# Side-chain swaps in a minibinder against a HEAT repeat protein

Target, a HEAT repeat domain-containing protein from the Bacteroidota/Chlorobiota group: MKRSTGYTRAIVLMLMLGMASTVQAQDRPYEDKDDAWWGRLEMQFASALESPIPQVKVQTMRHIIFFAVNYPDKVDMGLSVPTLLDIYDYAAREDLRVLALAAIDAVGDEYAMQHLTARVERETSARVHRLTMAVLAGYYGARDTG

Starting binder, 78 residues: MRRRRYTREELIEALEIFLFWLENGFIDDGMFESFKRNILELLRDGGAPPEYIERIMAAEDPEEIKEVLREYLEELEE

The target's mostly helical site includes nonpolar Trp37, Leu41, Phe45, Ala48, Val56 and Phe66 alongside polar Gln55, Gln59, Arg62 and His63. The binder faces it with two helices and nearby loops.

All structures and binding effects here are computed predictions, not laboratory measurements. Each variant is built on, and compared with, the best design so far, called the template.

## Y6D, I17K, L42V

Problem: Binder Tyr6 and Leu42 touch target Ile53, Tyr6 hydrogen-bonds to target Gln55, and binder Ile17 meets target Ala48 and Val56. How do these swaps fare?

Solution: The variant is a poorer predicted binder, with no reliable placement on the target. Putting charges against nonpolar surface may be responsible.

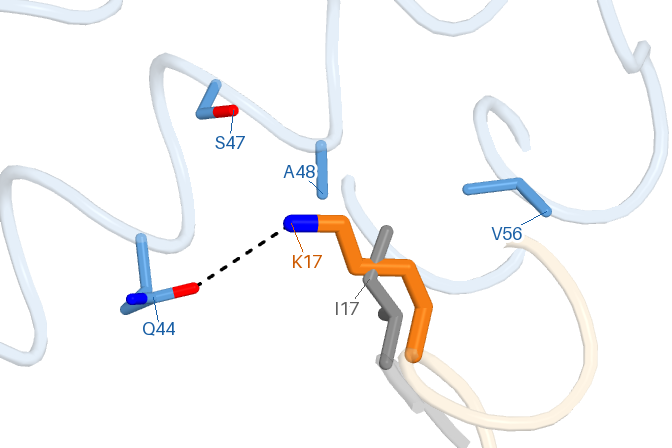
I17K near target Gln44, Ala48 and Val56, with the old side chain gray, the new orange and target residues blue. In every panel, a dashed line is a polar contact in that particular model; some don't hold up in repeat predictions, and the text doesn't count them.

## E10L, S34W, L42Y

Problem: Binder Glu10 touches target Pro52, while the second helix's Ser34 hydrogen-bonds to target Arg62 and its Leu42 touches target Ile53. What do these replacements do?

Solution: They give a far poorer predicted binder whose position is uncertain. The bulky rings might crowd the interface.

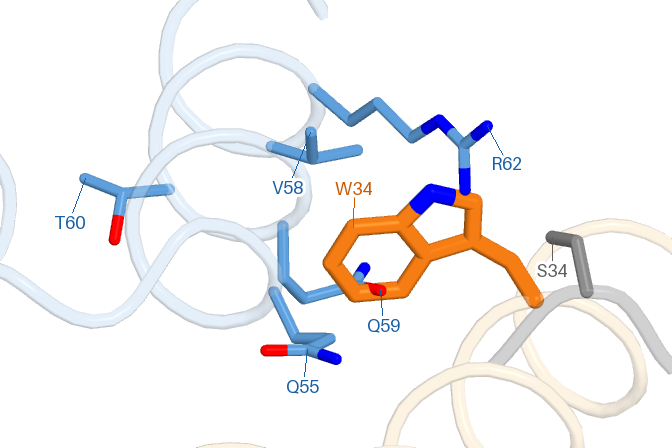
S34W, laid onto the earlier design's pose, near target Gln55, Gln59 and Arg62.

## W21F, D28P

Problem: In the first helix, binder Trp21 contacts target Phe45, Gln59 and His63; its loop residue Asp28 has no stable partner. What follows from swapping both?

Solution: A better predicted binder results and becomes the template. Phe21 meets target Phe45, Gln59 and Thr60, and Pro28 reaches target Phe66. The smaller ring may fit more easily, and proline may stiffen the loop.

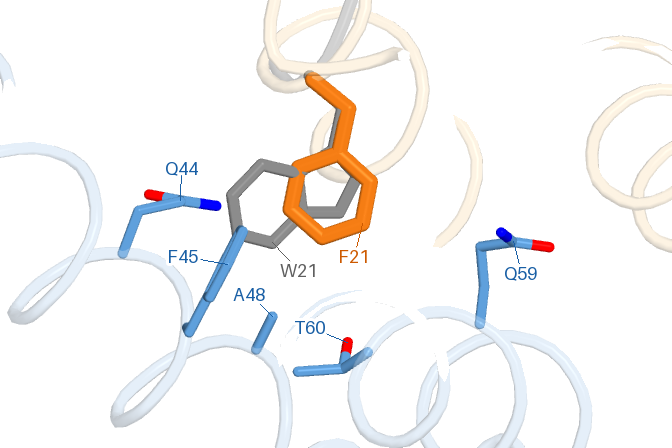
W21F near target Phe45, Gln59 and Thr60, with the old binder laid onto the new pose.

## F18M, N24Q, L42I

Problem: Binder Phe18 covers target Gln55, Val56 and Gln59, binder Asn24 grazes target Trp37 and Arg40, and binder Leu42 touches target Gln55. Do related side chains help?

Solution: This is a poorer predicted binder. Gln24 and Ile42 keep their partners, but Met18 retains only target Gln59, suggesting that the ring's breadth matters.

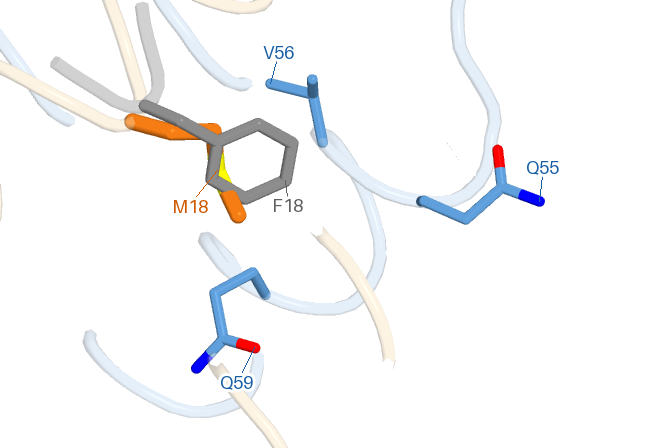
F18M near target Gln55, Val56 and Gln59.

## F26M

Problem: From the loop, binder Phe26 contacts target Trp37, Leu41 and Phe45, and its backbone hydrogen-bonds to target His63. How does methionine compare?

Solution: The variant is a far better predicted binder and takes over as template. Met26 keeps all those partners except Phe45. The contacts don't explain the gain, though a flexible nonpolar chain may fit more comfortably.

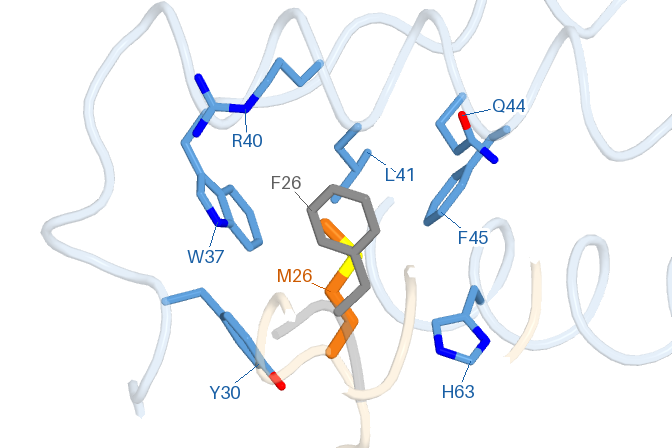
F26M near target Trp37, Leu41, Phe45 and His63.

## E10D, E41L

Problem: Binder Glu10 brushes target Pro52 and Ile53, and binder Glu41 rests on target Gln55. What if one shortens and the other loses its charge?

Solution: The pair makes a poorer predicted binder. Asp10 lies against target Pro52 and Leu41 still meets target Gln55, so the contacts offer no clear cause.

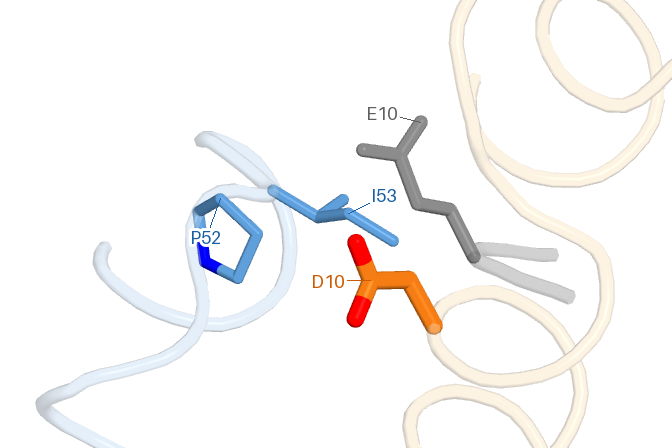
E10D near target Pro52 and Ile53.

## F18T, E41K

Problem: Binder Phe18 spans target Gln55, Val56 and Gln59, with binder Glu41 also on Gln55. What do a smaller residue and a reversed charge bring?

Solution: They yield a far poorer predicted binder. Lys41 stays on target Gln55, but Thr18 makes no lasting contact, and binder Asn38 loses its hydrogen bond to target Gln59. Threonine is probably too short.

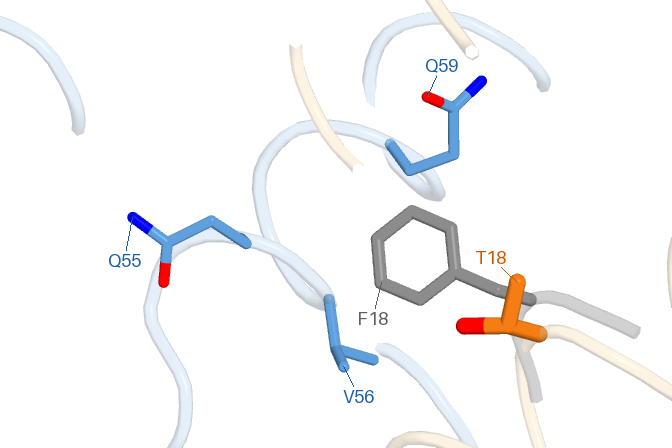
F18T near target Gln55, Val56 and Gln59.

## Y6R, M26F, L43M

Problem: Binder Tyr6 engages target Ile53 and Gln55, binder Met26 touches target Trp37 and Leu41, and binder Leu43 has no steady partner. How does this combination do?

Solution: It is a far poorer predicted binder. Neither Arg6 nor Met43 holds a contact, while Phe26 adds target Gln44 and Phe45. Undoing F26M is a likely cause, despite the extra contacts.

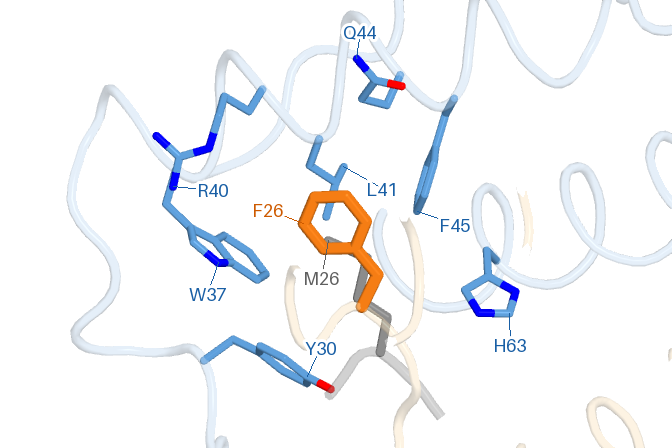
M26F near target Trp37, Leu41, Gln44 and Phe45.

## F21H, P28D, E41D

Problem: Binder Phe21 contacts target Phe45, Gln59, Thr60 and His63; binder Pro28 and Glu41 meet target Phe66 and Gln55, respectively. What is the effect of these polar replacements?

Solution: The result is a far poorer predicted binder. His21 loses target Phe45 and Thr60, Asp28 only skims target Phe66, and Asp41 keeps its partner. The aromatic patches probably prefer nonpolar neighbors.

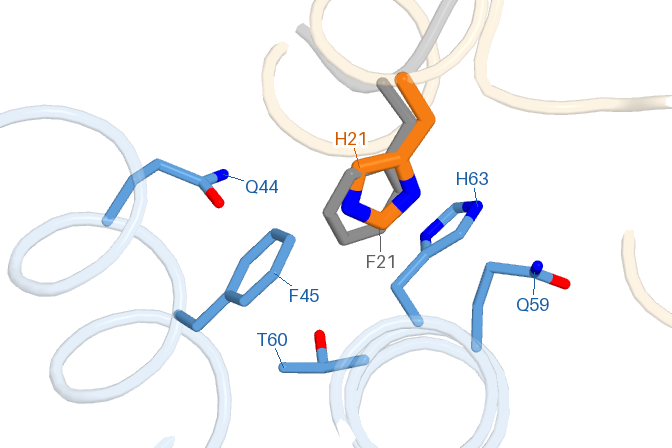
F21H near target Phe45, Gln59, Thr60 and His63.

## Y6L, I27Y

Problem: Binder Tyr6 touches target Ile53 and hydrogen-bonds to target Gln55, while binder Ile27 grazes target Tyr30 and His63. What happens when they are swapped?

Solution: A far poorer predicted binder emerges. Leu6 only brushes target Ile53. Tyr27 gains a backbone hydrogen bond to target Tyr30 and rests on target His63, possibly displacing binder Met31, which loses that contact.

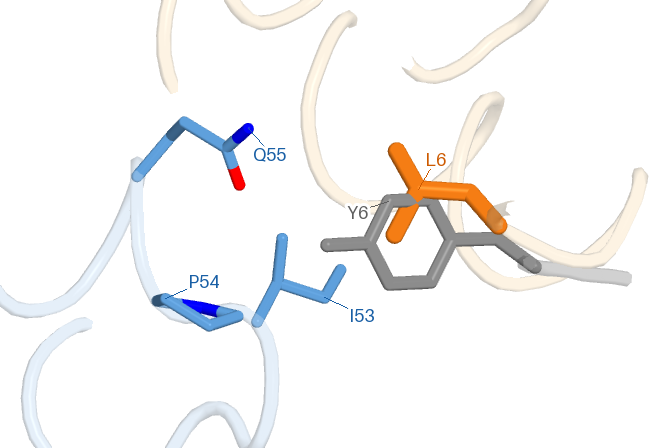
Y6L near target Ile53, Pro54 and Gln55.

## E10Q, M31L, N38T

Problem: Binder Glu10 skims target Pro52 and Ile53. In the second helix, binder Met31 contacts target His63 and Phe66, and binder Asn38 hydrogen-bonds to target Gln59 and the Gln55 backbone. Where do these swaps lead?

Solution: The variant is a better predicted binder and the new template. Gln10 settles on target Ile53, Leu31 adds target Arg62, and Thr38 hydrogen-bonds to target Gln59 and Arg62. Any of these may contribute.

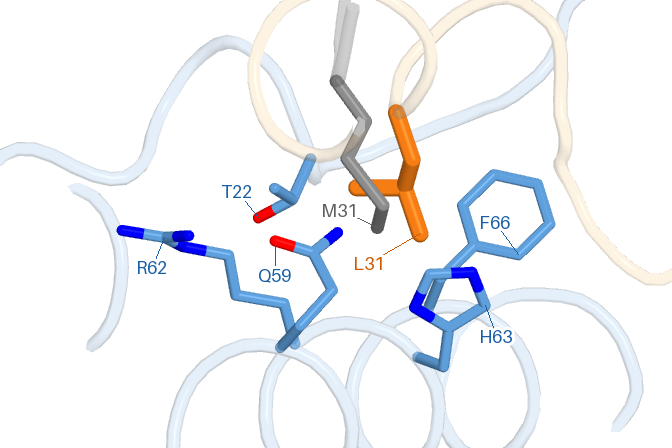
M31L near target Arg62, His63 and Phe66.

## E41S

Problem: Binder Glu41 makes only glancing contact with target Gln55. Does a small hydroxyl side chain matter?

Solution: The variant is a comparable predicted binder, so the template stays. Ser41 hydrogen-bonds to target Gln55, but such bonds may merely replace bonds to water.

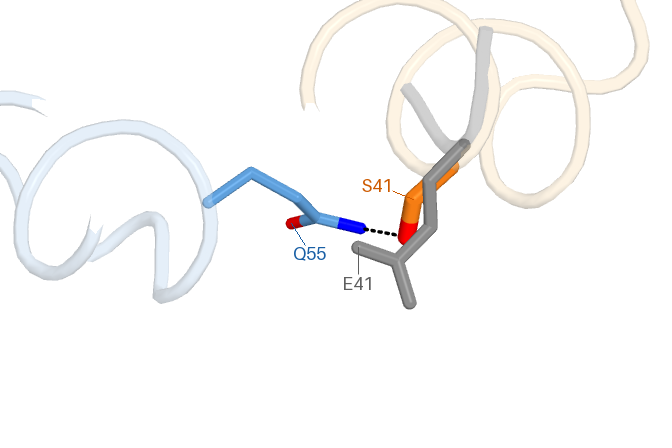
E41S near target Gln55.

## P28M

Problem: Binder Pro28 now sits against target Tyr30, Phe66 and Phe67. How does methionine serve at this loop position?

Solution: It makes a far poorer predicted binder. Met28 retains only target Phe66, and binder Phe21 loses target Gln44 and Ala48. Proline's compact, rigid ring probably holds the loop against the aromatic cluster.

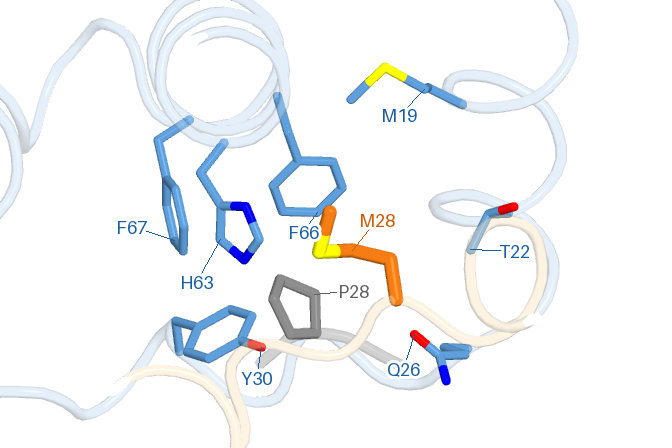
P28M near target Tyr30, Phe66 and Phe67.

## Y6F, F20G

Problem: Binder Tyr6 contacts target Ile53 and Gln55, hydrogen-bonding to the latter, and binder Phe20 touches target Gln44. What does removing a hydroxyl and a ring do?

Solution: This is a similar predicted binder, and the template is kept. Phe6 has no stable contact, while Gly20 forms a backbone hydrogen bond to target Gln44. The old contacts may be dispensable, or offset by gains such as binder Met26 reaching target Phe45.

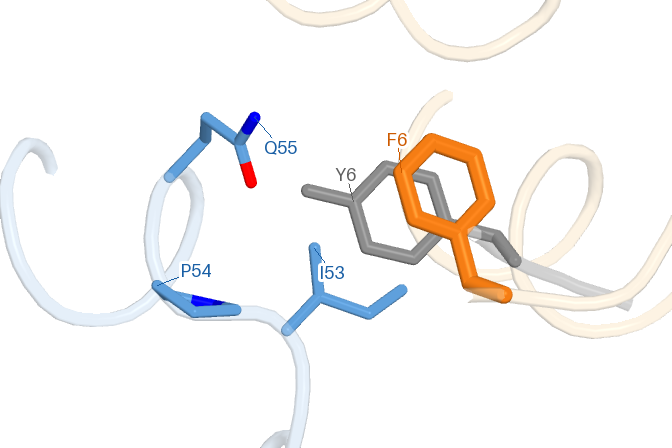
Y6F near target Ile53, Pro54 and Gln55.

## N24E

Problem: Binder Asn24 hydrogen-bonds to target Arg40 and, through backbone, to target Trp37. What does a negative charge change?

Solution: As a predicted binder, the variant is about level with the template, which stays. Glu24 keeps the backbone bond and forms a salt bridge with target Arg40. Binder Met26 loses its contact with that arginine, perhaps cancelling the benefit.

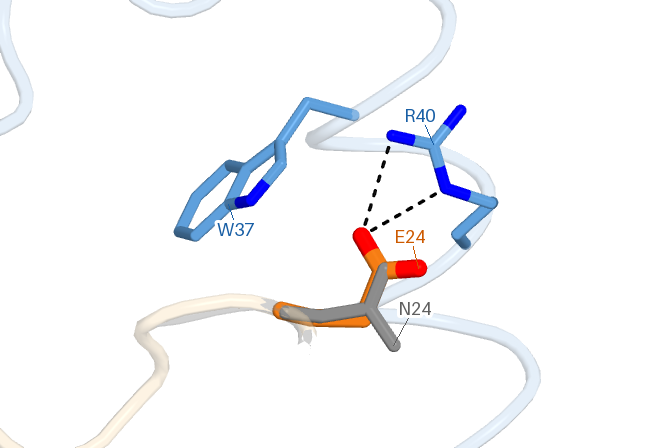
N24E near target Trp37 and Arg40.

## M26E

Problem: Binder Met26 lies against target Trp37, Arg40 and Leu41, with a backbone hydrogen bond to target His63. How does glutamate fare here?

Solution: The swap gives a far poorer predicted binder. Glu26 trades all those partners for target Tyr30, and binder Asn24 loses its bond to target Trp37. A charge probably suits this largely nonpolar patch badly.

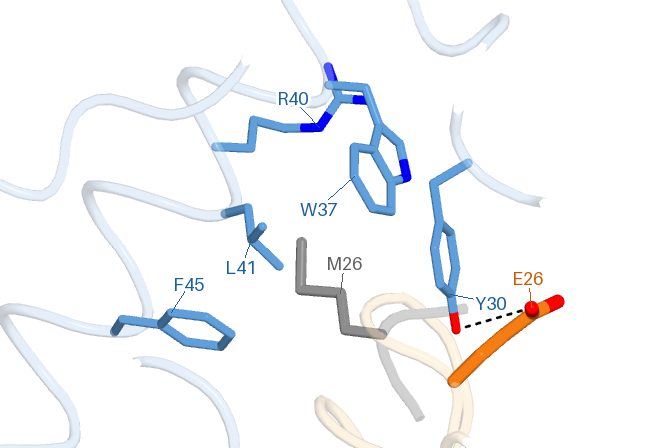
M26E near target Tyr30, Trp37, Arg40 and Leu41.

## What the target wants

The best design carries E10Q, W21F, F26M, D28P, M31L and N38T. It is a far better predicted binder than the start, with a confidently modelled interface.

Final binder: MRRRRYTREQLIEALEIFLFFLENGMIPDGLFESFKRTILELLRDGGAPPEYIERIMAAEDPEEIKEVLREYLEELEE

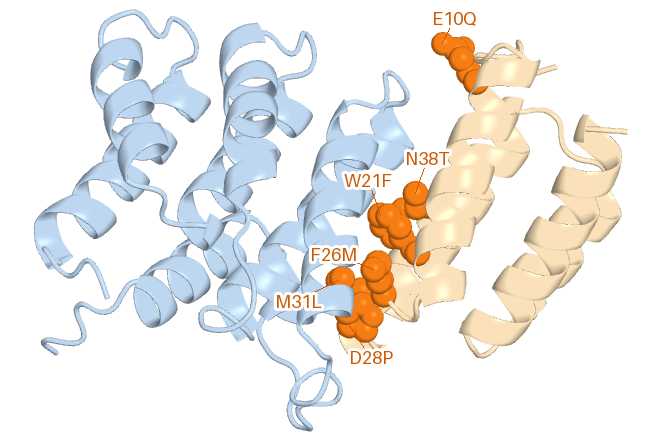
The final complex, with the target pale blue, the binder pale orange and side chains that differ from the start as orange spheres.

The clearest evidence concerns the binder's loop. The predictions favor flexible, nonpolar Met26 against target Trp37 and Leu41, and rigid Pro28 against target Tyr30, Phe66 and Phe67.

Judging from combined swaps, they also favor nonpolar side chains along the binder's first helix: Ile17 on target Ala48 and Val56, Phe18 on target Val56 and Gln59, and Phe21 on target Phe45 and His63. In the second helix, binder Leu31 covers target His63 and Phe66, while small, polar Ser34 and Thr38 hydrogen-bond to target Gln59.

The predictions discourage phenylalanine or glutamate at binder position 26 and methionine at 28, and, less certainly, charge at 17, smaller residues at 18, histidine at 21 and bulk at 34. New polar contacts at 24 and 41 bring no clear predicted gain.